Student: The target is VapC, a bacterial ribonuclease. Its site combines leucine-rich helical surfaces with loops full of charged residues.

Target sequence: MIAIDTNVLLRYLLRDDEGQAERARRVIEGGERVLITDVVLAETVWTLAGRRYRATRADLIDLIHNLLQDANLRFEDDEVVWSALQAYRRTEADFADALIACKAEKLAAAGDELSTVYTFDDVALQLPGTAKP

Starting nanobody: QVQLQESGGGLVQAGGSLRLSCAASGYTVSSGSAGWYRQAPGKEREFVAAIRRNGVTNYADSVKGRFTISRDNAKNTVYLQMNSLKPEDTAVYYCAAGRGFFLPKAYWGQGTQVTVSS

Predicted complex (target, then binder):
């Protein structure tokens, strides 16, 4: 299994540097399983939503869904990413906030029941299990 | 059966302009992303410009301010307007298209030659 960073994933997805995009394609489609960590996924989504690319929520939902369905891609926890995607669909929260909440719930359930994820962000309060401190 | 057909290439003097067209069939230009790429003799193919499904455009630094990518949804066609052409812009220009916002598995056209003379 290999892993990729954010820039490799972005060049593959965007093809806005053909030399790097082709090298990224060879790595990602080369037959090895490819790990996308939570940090890379969150940074990719944030960068695409930013002023340079201005991907819409619909574009990002399609992206994350397509990444989850790719047989060669692996995530830290596919169920966490899937749950974060559903929360992202149903709320106005950023994907990173949805990922934080879903990851916290999953990790806490392994040892203790999670009661609350605290946030100061009013939009993030749309996510299940969140509250202001 | 996605097919992309480039046209509008040719010989032009430095400082001149050309407009390239990429007519699509089996693919709806308004629902996807398209890009222009070019390959000079003895060089690797390089990115020129892209237009995303949401209308956002991106350009290579070497063409920014001189080239404009656009589309006409009624004609199902993508354009590259090339102004202030330089001899280093001489290349075969390729259209690429993908479904949705991203281009990782693009369909490619056959290319059109652009030659810029001094």
């Amino acid at each position: 299994m290999i892993a990729i960073d954010t820039n490799v994933l972005l060049r593959y997805l965007l093809r806005d540097d053909e030399g790097q995009a082709e090298r990224a394609r060879r790595v990602i489609e080369g037959g090895e399983r490819v790990l996308i960590t939570d940090v890379v996924l969150a940074e990719t989504v944030w960068t695409l939503a930013g002023r340079r690319y201005r991907a819409t929520r619909a574009d990002l939902i399609d992206l994350i869904h397509n990444l989850l369905q790719d047989a060669n891609l692996r995530f830290e926890d596919d169920e966490v990413v899937w749950s974060a995607l559903q929360a992202y669909r149903r709320t106005e929260a950023d994907f990173a906030d949805a990922l934080i909440a879903c990851k916290a719930e999953k990790l806490a359930a392994a040892g203790d029941e999670l009661s609350t994820v605290y946030t100061f962000d009013d939009v993030a309060l749309q996510l299940p299990g969140t509250a202001k401190p | 059966q996605v097919q992309l057909q480039e046209s509008g290439g040719g010989l032009v003097q430095a400082g001149g302009s050309l407009r390239l067209s990429c007519a699509a069939s089996g693919y709806t230009v308004s629902s996807g992303s398209a890009g222009w790429y070019r390959q000079a003799p003895g060089k690797e193919r390089e990115f020129v410009a892209a237009i995303r499904r949401n209308g956002v455009t991106n350009y290579a630094d070497s063409v920014k301010g001189r080239f404009t990518i656009s589309r006409d949804n009624a004609k199902n066609t993508v354009y590259l307007q090339m102004n202030s052409l330089k001899p280093e812009d001489t290349a075969v220009y390729y259209c690429a298209a993908g479904r949705g916002f991203f281009l990782p598995k693009a369909y490619w056209g056959q290319g059109t030659q652009v030659t810029v003379s001094s």

Tutor: The structures and binding effects we discuss are all predicted, not measured. Numbering runs sequentially along each chain rather than by an antibody scheme, and every swap is in the binder.

Student: The first step is N54Q with F101I. Asn54 in CDR2 hydrogen-bonds to the backbone of target Arg54, and Phe101 in CDR3 rests on target Tyr53, Ala55 and Asp59. Do the swaps disrupt association?

Tutor: Yes, predicted association suffers, so the start remains the running best. No reliable pose emerges. Branched isoleucine may cover that patch less well than a ring, though the longer glutamine could also matter.

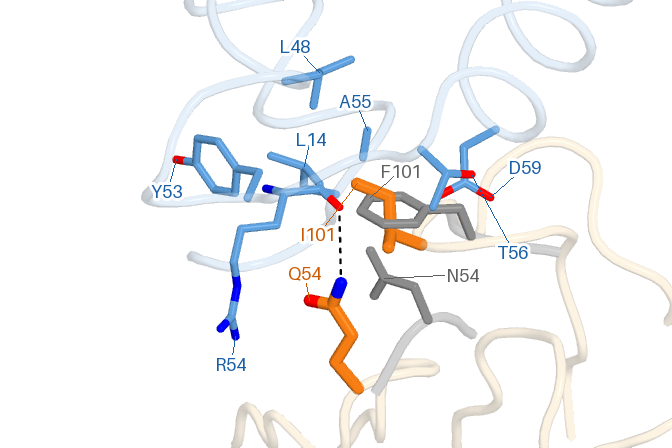
F101I and N54Q near target Tyr53, Arg54, Ala55 and Asp59, with old side chains gray, new ones orange and target residues blue. Only one of the repeated predictions is pictured each time, with dashes for its possible hydrogen bonds; the text follows the consensus of the predictions, so the two can differ.

Student: Would N54H with L103R make a stronger or weaker binder? The backbone of Leu103, in CDR3, hydrogen-bonds to target Leu13 and Arg15.

Tutor: Much weaker, by prediction, with no dependable pose. A new arginine might be repelled by target Arg15, but the histidine's share is unknown.

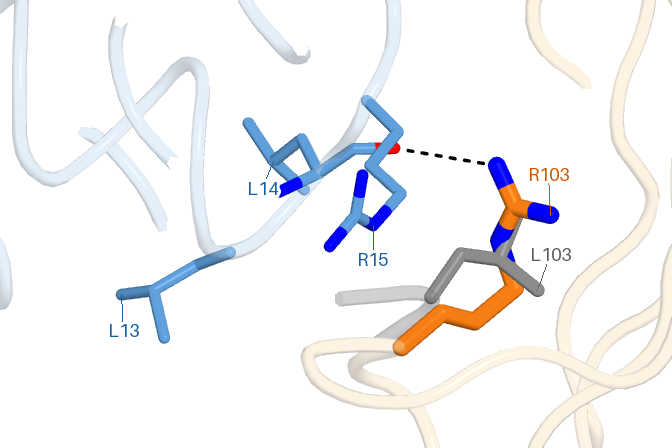
L103R beside target Leu13, Leu14 and Arg15.

Student: Quick check on A34M with P104A: gain, loss, or wash? Ala34 in CDR1 has no steady target contact. Pro104 in CDR3 lies against target Tyr12 and Leu13, its backbone bonding to Arg15.

Tutor: A predicted gain, and the new running best. Ala104 keeps the packing and now makes a backbone hydrogen bond with target Leu13, while the Arg15 bond and a few contacts elsewhere disappear. Alanine has the backbone NH that proline lacks, a plausible reason, although Met34 might help without touching the target.

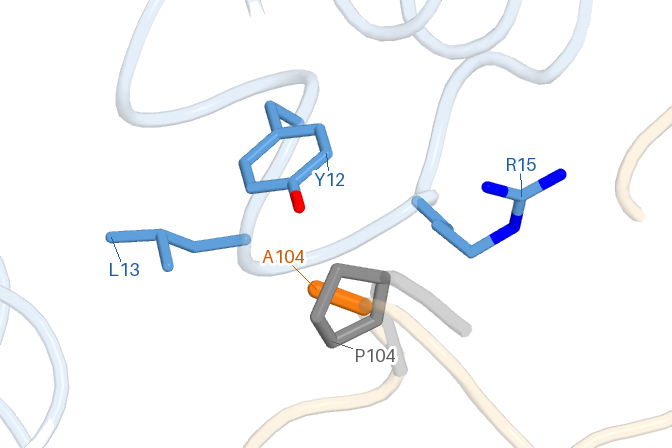
P104A beside target Tyr12, Leu13 and Arg15.

Student: Does S33A with G98S disrupt association? Neither Ser33 in CDR1 nor Gly98 in CDR3 steadily touches the target.

Tutor: Yes, severely in the prediction, leaving the pose uncertain. Contacts don't explain it; perhaps these small residues support the loops' shapes.

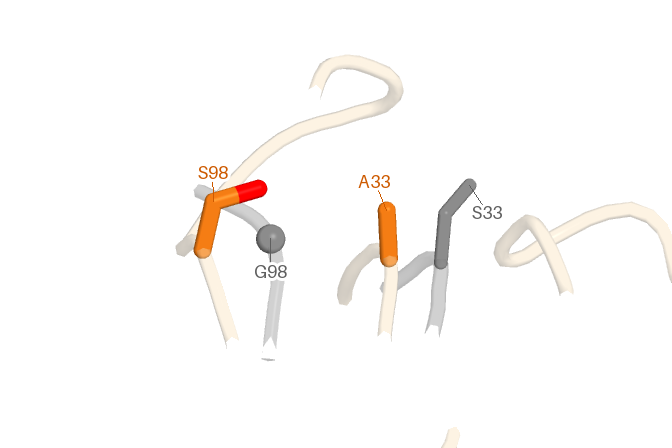
S33A and G98S, with no target residue close enough to draw.

Student: Stronger or weaker with L103F and A104P? Both current residues bond to the backbone of target Leu13, and Ala104 also packs against that residue and Tyr12.

Tutor: Far weaker, as modelled, with no trustworthy pose. Restoring proline removes the backbone NH, and a bulky neighbour may compound that.

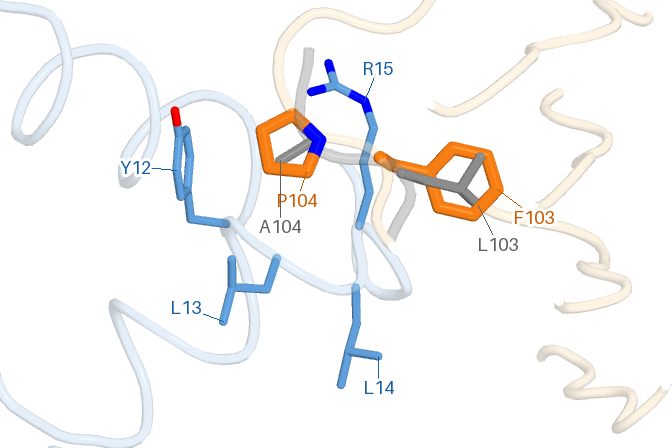
L103F and A104P near target Tyr12, Leu13 and Arg15.

Student: Pair L103F with F101L instead, replacing the ring on target Tyr53, Ala55 and Asp59. Gain, loss, or wash?

Tutor: A computed loss. Phe103 keeps the backbone bond and leans on target Arg15, so a ring can fit there. Leu101 reaches target Ala55 and Asp59 but no longer Tyr53, suggesting that lost aromatic packing is the cost.

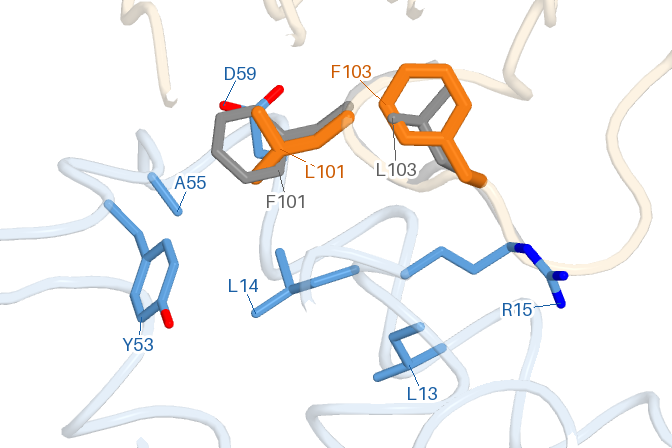
F101L and L103F near target Leu13, Arg15, Tyr53 and Asp59.

Student: At the same two positions, does F101K with L103F disrupt association?

Tutor: Yes, predicted association falls sharply, and no pose is convincing. Lysine could in principle pair with target Asp59, but it probably makes a poor substitute for a broad, nonpolar ring.

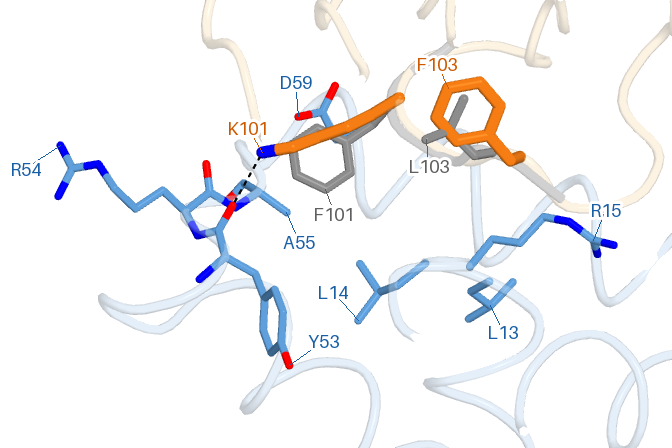
F101K and L103F near target Arg15, Tyr53, Ala55 and Asp59.

Student: Would you call S31T with R53S stronger or weaker? Ser31 in CDR1 makes no lasting contact, while Arg53 in CDR2 forms a salt bridge with target Asp59.

Tutor: Much stronger in the prediction, so this becomes the running best. Neither new residue steadily touches the target, but framework Arg38 and Glu44 gain salt bridges to target Glu18 and Arg26. Binder Arg45 leaves the like-charged target Arg15, although binder Glu46 approaches target Glu18. The nanobody may be settling differently, and neither swap can be credited alone.

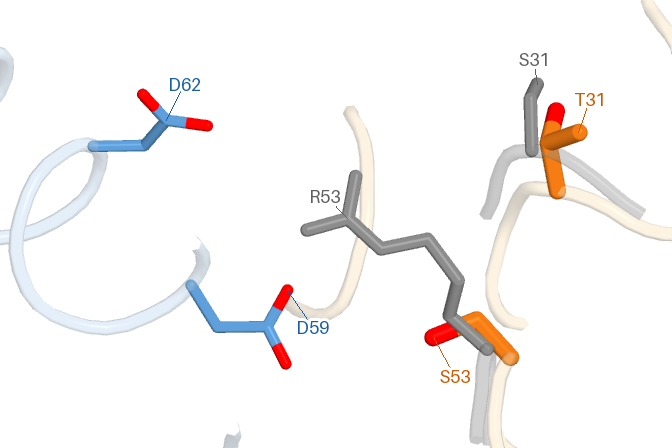
R53S and S31T with target Asp59 and Asp62.

Student: Gain, loss, or wash for F102L with L103N? Phe102 in CDR3 sits among target Leu13, Leu14, Leu48 and Leu63. Leu103 bonds to target Leu13 and now touches Arg15.

Tutor: A large predicted loss, without a reliable pose. Shrinking one hydrophobic residue while making its neighbour polar may unsettle the loop.

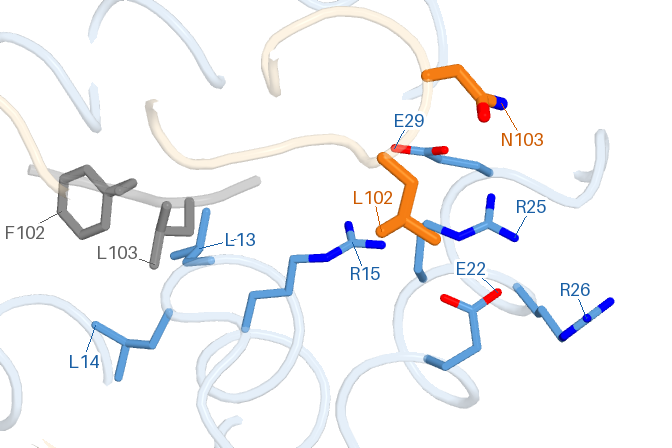
F102L and L103N laid onto the earlier design's pose, near target Leu13, Leu14 and Arg15.

Student: Does L103Y with K105R disrupt association? It changes that same leucine and CDR3's Lys105, which pairs with target Asp70.

Tutor: Yes, modelled association is much poorer, and the new contacts are uncertain. Arginine preserves the charge, so suspicion leans toward the bulky, more polar tyrosine.

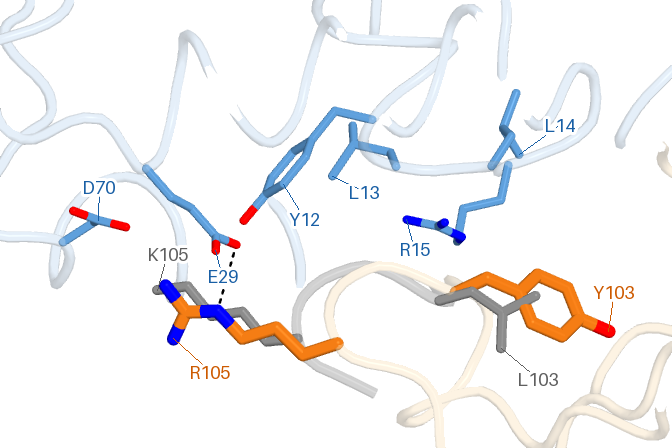
L103Y and K105R near target Leu13, Arg15 and Asp70.

Student: What about L103Y with F101H, changing the ring against target Tyr53, Ala55 and Asp59: stronger or weaker?

Tutor: Expected to be far weaker, with no clear pose. Histidine is smaller and more polar than phenylalanine, which may hurt packing, but Tyr103 is common to this step and the previous one.

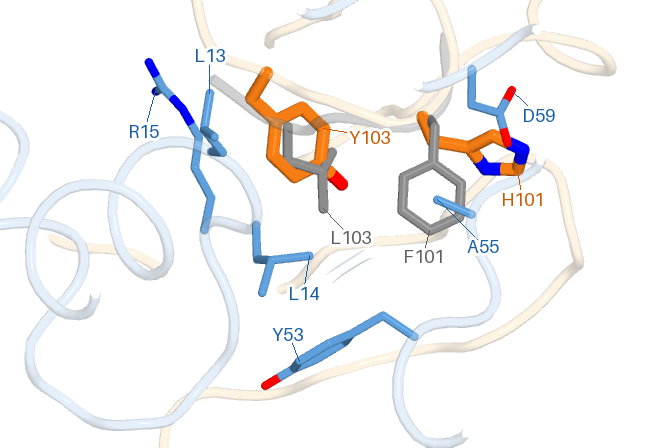
L103Y and F101H near target Leu13, Arg15, Tyr53 and Asp59.

Student: Quick check on S33A with R52Y? Ser33 still lacks a steady contact. Arg52 in CDR2 touches target Leu14, bonds to its backbone and forms a salt bridge with Asp16.

Tutor: A predicted loss. Ala33 stays out of contact, and Tyr52 retains only the packing on target Leu14. The polar interactions may go uncompensated here, or Ala33 may disturb its loop.

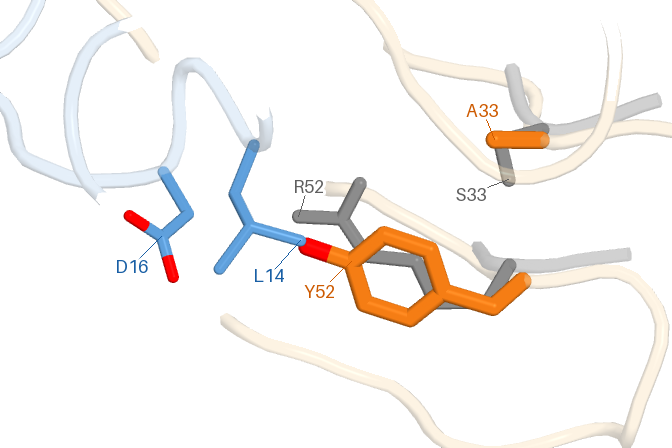
R52Y and S33A with target Leu14 and Asp16.

Student: Does R52F with F102A disrupt association? That replaces the same arginine, plus the ring among the four target leucines.

Tutor: No, association is predicted to improve, making this the running best. Phe52 lies against target Leu14, Asp16 and Tyr53, while Ala102 touches only Leu13. Binder Asn58 gains packing on target Asp16, and binder Arg38 loses its salt bridge. Perhaps trimming residue 102 lets Phe52 settle in, whereas Tyr52 had to share space with Phe102. Neither swap is tested alone.

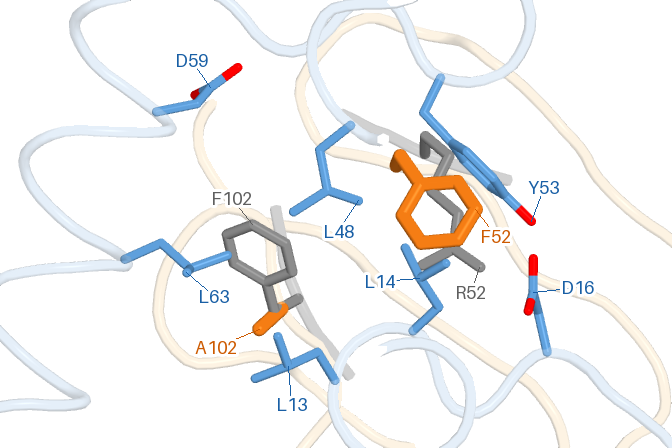
F102A and R52F among target Leu13, Leu14, Asp16, Leu48, Tyr53 and Leu63.

Student: Stronger or weaker with F101V and A106I? Phe101 still covers target Tyr53, Ala55 and Asp59, and Ala106 in CDR3 just grazes target Arg15.

Tutor: Much weaker, as computed, with the pose unresolved. Valine is probably too short for that patch, and isoleucine may crowd the loop.

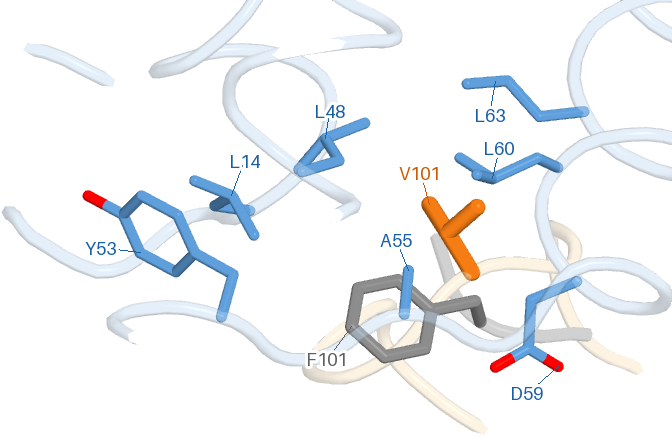
F101V near target Tyr53, Ala55 and Asp59.

Student: F101Y with A104M changes that ring again, along with the alanine on target Tyr12 and Leu13. Gain, loss, or wash?

Tutor: A large predicted loss. Yet both new residues keep the old contacts, and Tyr101 adds a hydrogen bond to the backbone of target Tyr53. The cost may lie elsewhere: binder Phe52 loses target Asp16 and Tyr53, binder Phe47 loses target Asp17, and binder Arg45 again nears target Arg15.

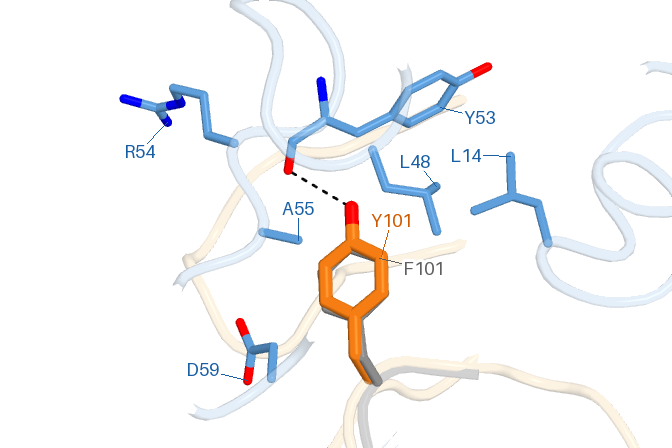
F101Y near target Tyr53, Arg54, Ala55 and Asp59.

Student: Does L103S with A106G disrupt association? Leu103 holds its backbone bond to target Leu13, and Ala106 brushes target Arg15.

Tutor: Yes, heavily, according to the prediction, and no firm pose remains. Serine and glycine may leave the loop too flexible to present its backbone.

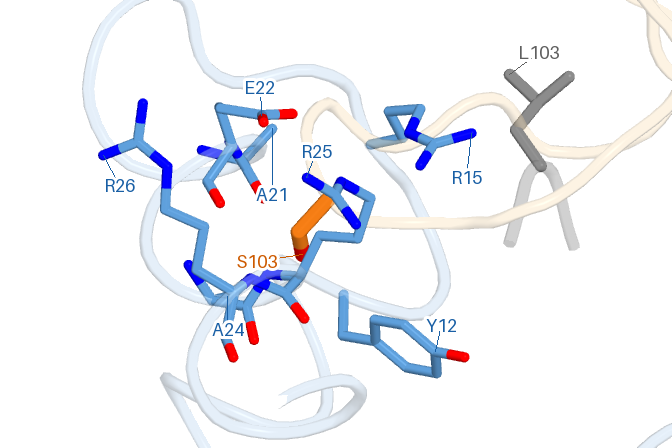
L103S laid onto the earlier design's pose, near target Tyr12, Arg15 and Glu22.

Student: Which design comes out best overall?

Tutor: The one carrying S31T, A34M, R52F, R53S, F102A and P104A. It is predicted to bind far better than the start, with a confidently modelled interface.

Its sequence: QVQLQESGGGLVQAGGSLRLSCAASGYTVSTGSMGWYRQAPGKEREFVAAIFSNGVTNYADSVKGRFTISRDNAKNTVYLQMNSLKPEDTAVYYCAAGRGFALAKAYWGQGTQVTVSS

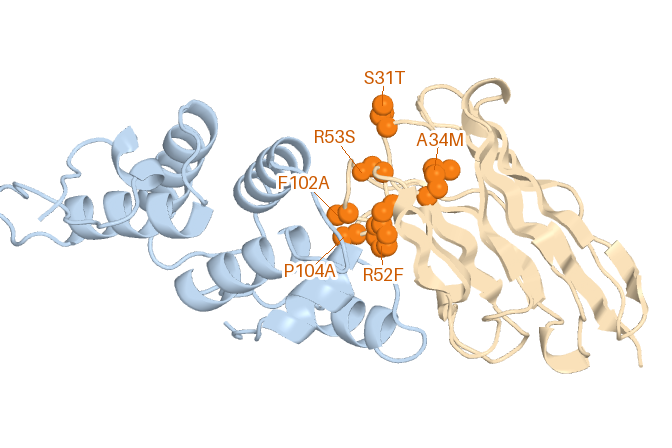
The whole final complex, target pale blue and binder pale orange, with side chains that differ from the start as orange spheres.

Student: So what does this target want from a binder?

Tutor: The predictions favor a CDR3 whose backbone bonds to target Leu13 through Leu103 and a small Ala104, with Phe101 covering target Tyr53, Ala55 and Asp59. In CDR2, they favor Phe52 on target Leu14, Asp16 and Tyr53, partnered by a small Ala102 in CDR3, plus a short Ser53 and an Asn54 that bonds to the target's backbone.

Around that core, binder Glu44 and Lys105 supply opposite charges for target Arg26 and Asp70. The framework contributes too: aromatic Tyr37 and Trp108 meet target Arg15, Phe47 and Asn58 meet target Asp16, and Ser62 bonds to target Glu18.

The swaps come in pairs, so advice on single positions is inference. Still, every step replacing binder Phe101, Leu103 or Ser33 fares worse, so the predictions favor leaving those alone. They also argue against returning proline to position 104, and against buying one extra hydrogen bond at the expense of neighbouring packing.